The target is a CGCGG family rSAM-modified RiPP protein from Bacillaceae.

Target sequence: MKQDQSWSASLEHGEYAHDQALVIQHSIEAVDETATGTYVNLVTPNEFGNPEEYLTEVLIEKFGSSINVQYKDECGCGGHVLRVYK

Starting minibinder sequence: SYRRLARELIRIIRNTPLEDDEEVFERMLDAIESKLDEIRAARKTIAVKSKVEHVKAMIEKLKKQGLPEDLEKVRSIFINQAYELLAIQ

Every structure and every effect on binding described here is a computed prediction, not a measurement.

Problem: Binder Q89, the last residue of the chain, rests against target D4 and hydrogen-bonds to it. Is Q89Y worth synthesizing for tighter binding?

Solution: No, it is predicted to bind worse. The variant cannot be placed reliably on the target, so its contacts are unknown; an aromatic ring may be a poor substitute for an amide here. The starting design remains the template, the best design so far, on which each mutation is made.

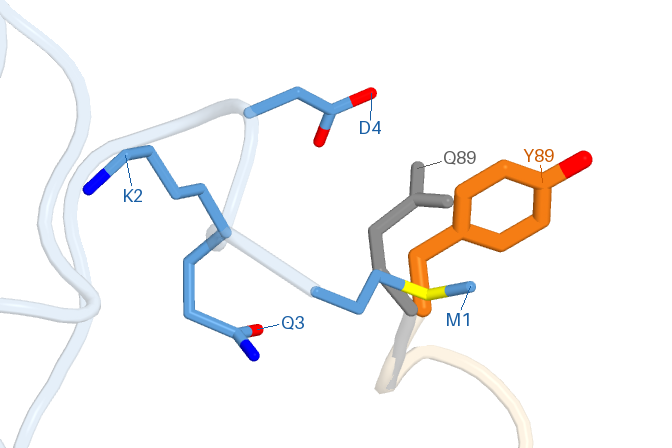
Q89Y is shown with target M1, K2, Q3 and D4, with the old side chain gray, the new one orange and target residues blue. Here and below, any dashes link polar atoms that lie close in one sampled model; a bond that most other predictions lack is treated as absent in the text.

Problem: Binder A47, in helix 3, touches target Q3 and W7, and its backbone hydrogen-bonds to target E33. Could you say whether A47L is a favourable change?

Solution: It is predicted to be unfavourable. No dependable binding arrangement emerges. The space beside target W7 probably suits alanine's methyl group better than a larger side chain.

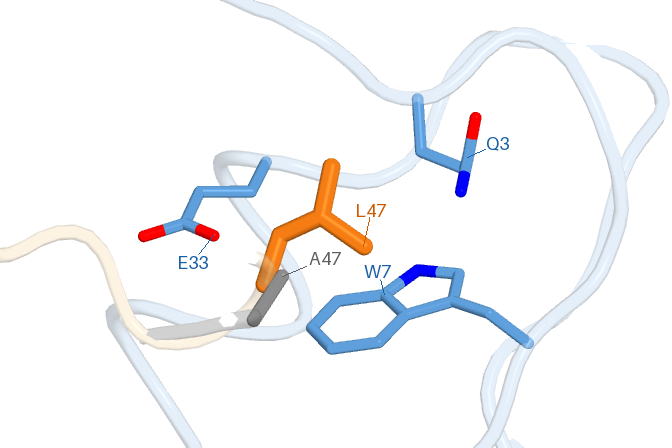
A47L is shown with target Q3, W7 and E33.

Problem: Q89L puts leucine in place of the binder glutamine that hydrogen-bonds to target D4. What is the verdict?

Solution: Detrimental, as modelled. The binder's position is again uncertain. Leucine's side chain cannot hydrogen-bond, which may make it a poor neighbour for an aspartate.

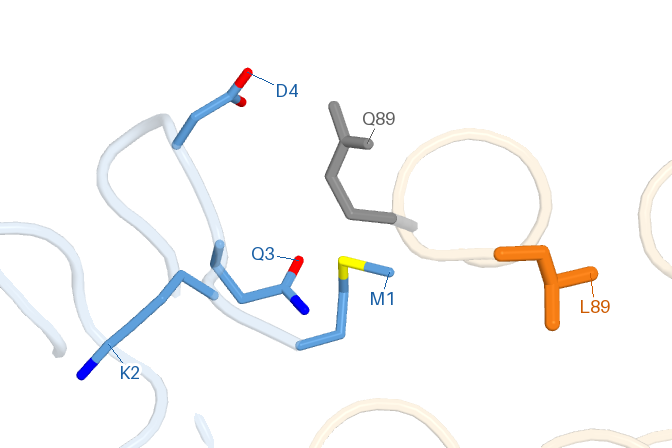
Q89L is overlaid on the template's pose beside target M1, K2, Q3 and D4.

Problem: Binder S50, in helix 3, lies against target A9 and S10 and hydrogen-bonds to the S10 backbone. Is there any binding benefit from S50Y?

Solution: None; it is a large predicted liability. There is no trustworthy complex to inspect, but tyrosine is plausibly too bulky where the helix approaches the target strand.

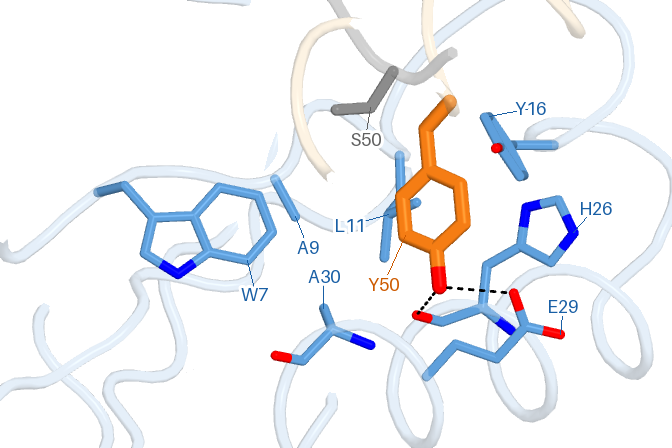
S50Y is shown with target W7, A9, L11, Y16, H26, E29 and A30.

Problem: Q89N shortens the binder side chain that contacts target D4 while keeping its amide. Is this variant worth making for tighter binding?

Solution: Yes, likely so: predicted binding improves, and Q89N enters the template. N89 keeps the hydrogen bond to target D4, touches M1 and hydrogen-bonds to the K2 backbone, while its own backbone bonds to Q3. The shorter amide seems to fit the target's N-terminal loop more closely.

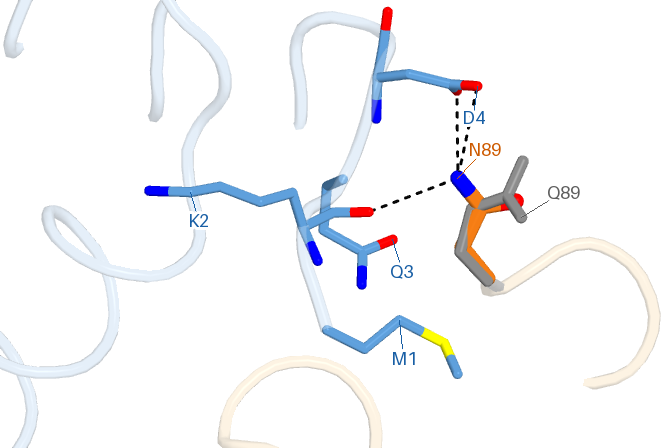
Q89N is shown with target M1, K2, Q3 and D4.

Problem: Binder I46, in helix 3, sits against target H26, E29 and E33, with its backbone hydrogen-bonded to E33. Is I46V a favourable change?

Solution: Yes, it is computed to be favourable, and the template now carries I46V/Q89N. V46 retains the backbone bond and the contacts with target H26 and E29. Packing against E33 goes, as does the bond from binder S50 to target S10. A smaller group may sit more comfortably on the target helix, though the contacts alone do not explain the gain.

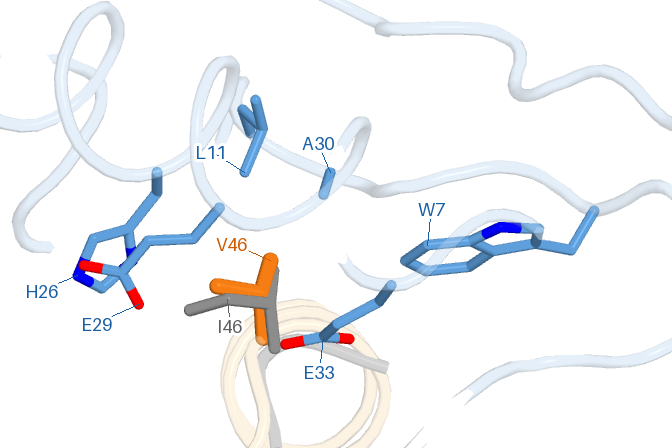
I46V is shown with target W7, L11, H26, E29, A30 and E33.

Problem: Binder V46 now nestles against target H26 and E29. What is the verdict on V46K?

Solution: Strongly detrimental in the prediction. The variant has no reliable placement. Despite the nearby target glutamates, this spot apparently suits a compact nonpolar group better than a long, charged one.

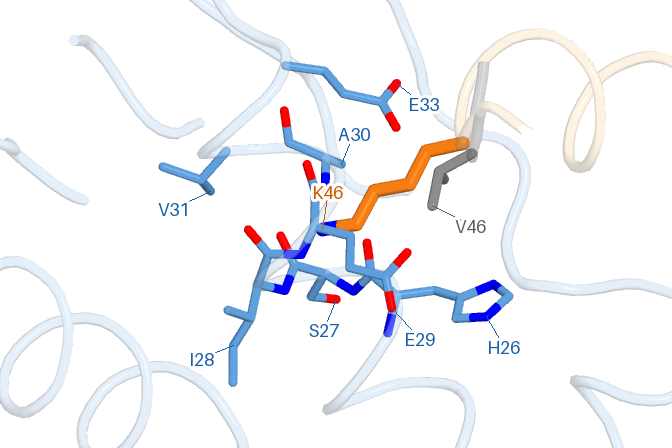
V46K is overlaid on the template's pose near target H26, E29, A30 and E33.

Problem: Binder R43, in the loop before helix 3, leans on target M1. Does R43L bring any binding benefit?

Solution: None; it is a predicted liability. L43 makes no lasting contact with the target, perhaps because it lacks arginine's reach.

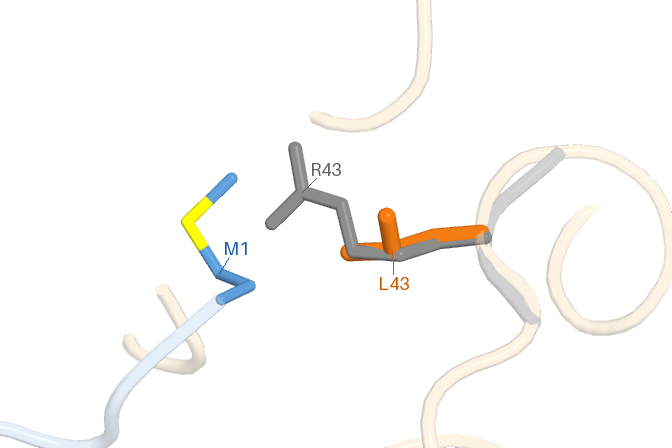
R43L is shown with target M1.

Problem: Binder E53, in helix 3, touches target Y16 and lies near the similarly negative target E15. Is E53N worth synthesizing?

Solution: Yes, tighter binding is expected, and the template becomes I46V/E53N/Q89N. N53 still touches Y16 and hydrogen-bonds to the backbone of target H13 and E15. Binder V46 gains target A30, binder S50 trades target A9 for Y16, and binder H54 loses its hydrogen bond and packing with target H13. The neutral amide probably relieves charge repulsion while offering the target loop a hydrogen-bond donor.

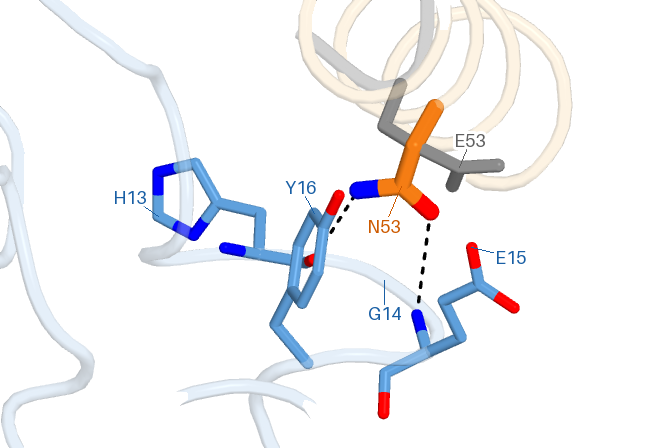
E53N is shown with target H13, G14, E15 and Y16.

Problem: Binder D70 occupies a loop and has no persistent target contact. Would you call D70S favourable?

Solution: It is predicted to be neutral, neither helpful nor harmful, and is not kept. S70 also stays clear of the target, the likely reason so little changes, although binder N89 picks up packing against target Q3.

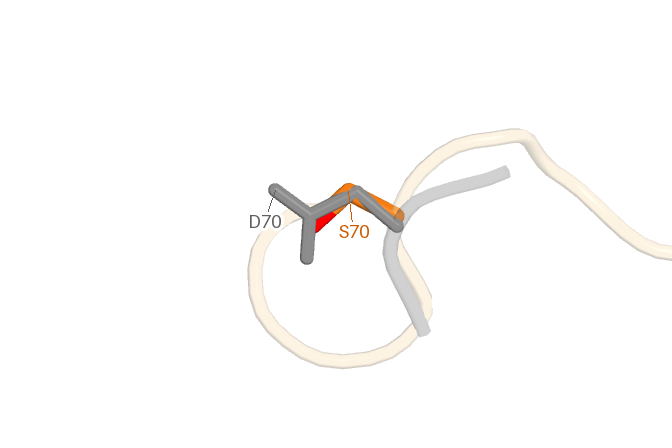
D70S is shown with no target residue near enough to draw.

Problem: Binder V46 contacts target H26, E29 and A30 in the current template. What is the verdict on V46T?

Solution: Detrimental, by prediction. T46 keeps target H26 and the backbone bond to E33, and hydrogen-bonds to E29, but no longer packs against E29 or A30. Binder N53 also loses its bond to target E15. Because threonine is about valine's size, the result suggests that nonpolar packing matters more here than an added hydrogen bond.

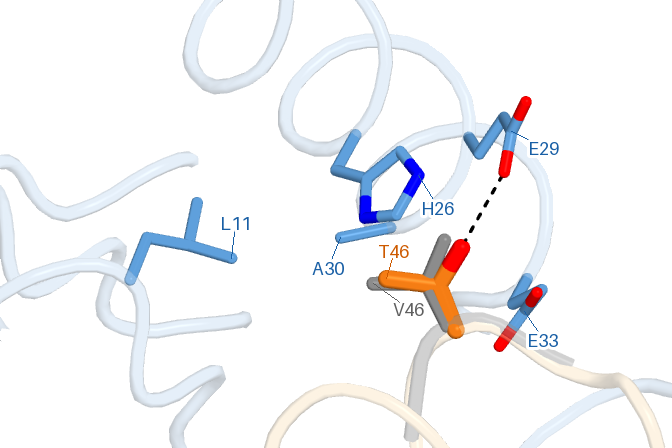
V46T is shown with target L11, H26, E29, A30 and E33.

Problem: Binder A47 fits against target Q3 and W7. Is there any benefit from A47E?

Solution: None; predicted binding is far worse. E47 keeps alanine's contacts and adds a hydrogen bond to target Q3. However, binder N89 loses its bonds to target K2 and Q3, and binder N53 its bond to target E15. The larger side chain may push the partners out of alignment, which would also fit the A47L result.

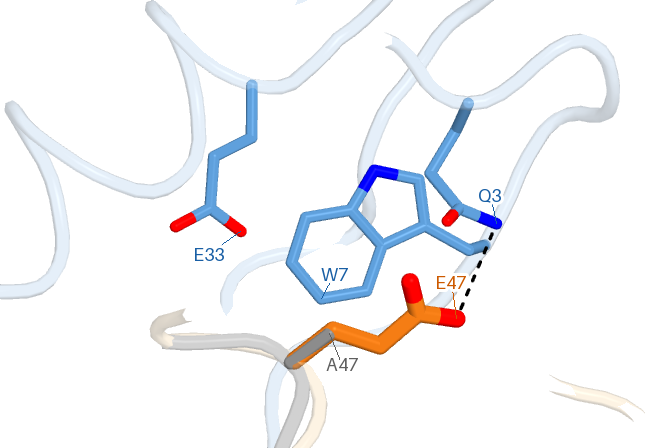
A47E is shown with target Q3, W7 and E33.

Problem: Binder N53 bonds to the backbone of target H13 and E15 and touches Y16. Is N53D worth making for tighter binding?

Solution: No, it is expected to bind far worse. D53 loses these contacts and brings negative charge back beside E15. Binder V46 and S50 lose target A30 and Y16, respectively. New contacts from binder K49, S50 and H54 to target Y16, A9 and H13, in that order, do not compensate. Aspartate matches asparagine in size, so its charge and missing donor are the likely causes.

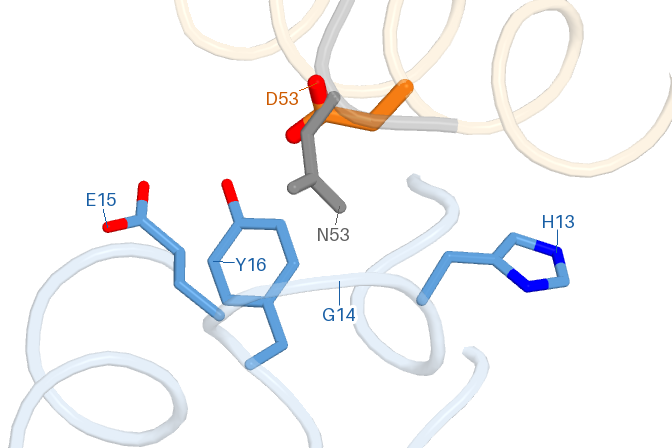
N53D is shown with target H13, G14, E15 and Y16.

Problem: Binder R43 only grazes target M1 in this template. Is R43V a favourable change?

Solution: No, it is modelled as unfavourable. V43 has no stable target contact. Binder A57 gains target H13, but binder V46 loses target A30 and binder N53 loses its bonds to the target backbone. As with leucine, removing arginine may alter how the binder sits, though such a faint local contact explains little.

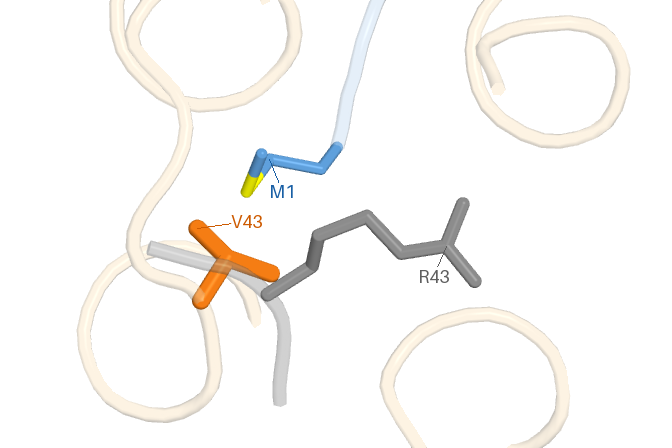
R43V is shown with target M1.

Problem: Binder T45, in the loop just before helix 3, rests on target E33. What is the verdict on T45K?

Solution: Strongly detrimental, as computed. K45 still touches E33 but forms no salt bridge. Binder A47 loses target Q3, binder S50 loses target Y16, and binder N53 loses its bond to target E15. Threonine often caps the start of a helix, so it may help position this one.

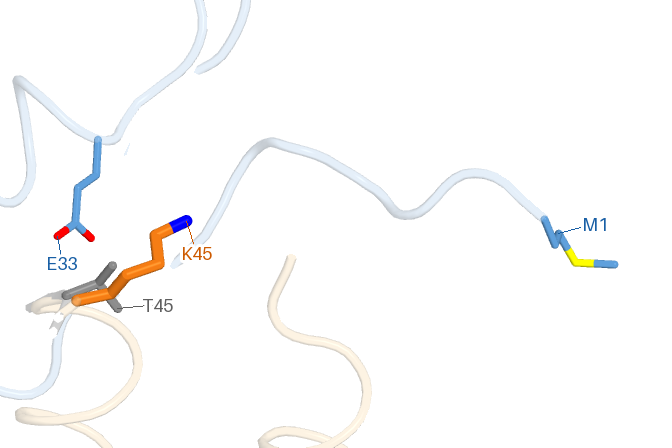
T45K is shown with target M1 and E33.

Problem: V46M lengthens the nonpolar binder side chain that meets target H26, E29 and A30. Any binding benefit?

Solution: None; the prediction makes it a liability. M46 keeps those contacts and adds packing on target E33. Binder K49 gains a salt bridge to target E29, and binder S50 and A57 reach target A9 and H13. Yet binder T45 and S50 part from target E33 and Y16, and binder N53 loses its bond to target E15. The extra length probably shifts the helix away from its better seating.

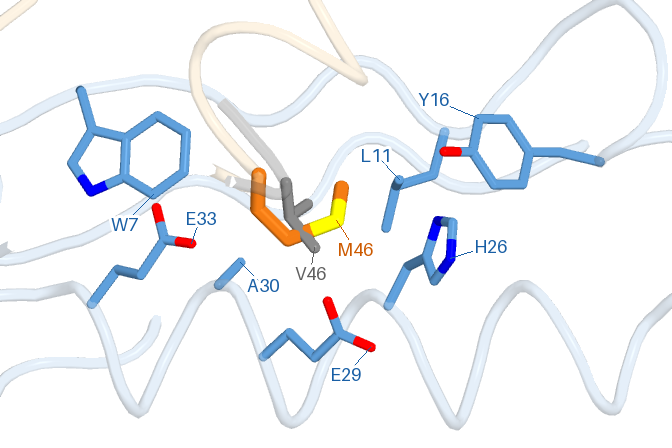
V46M is shown with target W7, L11, Y16, H26, E29, A30 and E33.

Problem: Binder K49, in helix 3, lies against target H26. Is K49N worth synthesizing?

Solution: No, weaker binding is predicted. N49 leaves H26 and hydrogen-bonds to target E15 and Y16, while binder A57 gains target H13. Binder S50 loses Y16, and binder N53 loses its bond to E15. The new amide may compete with its neighbours for the same patch of target.

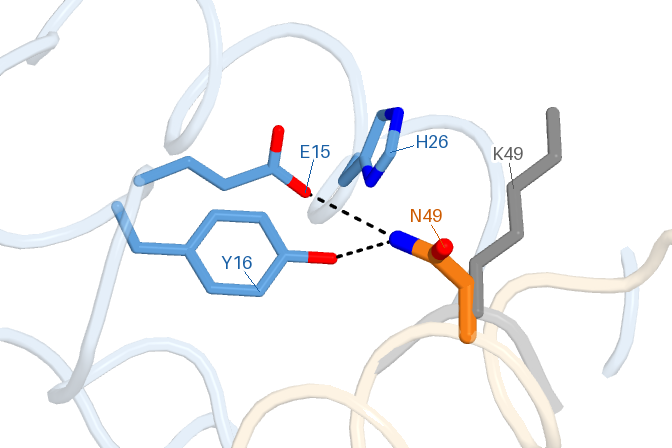
K49N is shown with target E15, Y16 and H26.

The best design overall is I46V/E53N/Q89N. It is predicted to bind far better than the starting design, and its interface is modelled with confidence.

Final sequence: SYRRLARELIRIIRNTPLEDDEEVFERMLDAIESKLDEIRAARKTVAVKSKVNHVKAMIEKLKKQGLPEDLEKVRSIFINQAYELLAIN

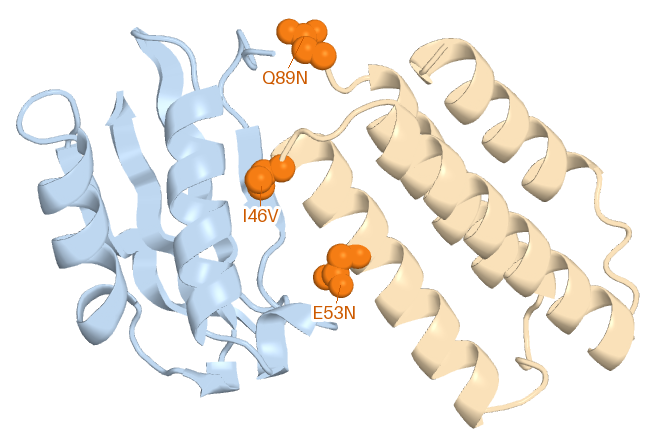
The whole final complex is shown with the target pale blue, the binder pale orange and the I46V/E53N/Q89N side chains as orange spheres.

For this target, the predictions favour compact side chains on the binding face of helix 3. Binder position 46 does best with small, nonpolar valine against target H26, E29 and A30, and position 47 with alanine against target Q3 and W7; the backbones of both hydrogen-bond to target E33. Small binder S50 fits beside target S10 and Y16, with binder H54 also touching S10.

Short, neutral amides are favoured opposite the target's exposed backbone: binder N53 at target H13 and E15, and binder N89 along target M1 to D4. Binder R43, T45 and K49 each fare better than the replacements tried.

The predictions argue against extra length or polarity at binder position 46, bulk at 47 and 50, negative charge at 53, and large hydrophobic groups at 89. They also favour preserving the existing fit over adding a hydrogen bond or salt bridge at the expense of contacts elsewhere.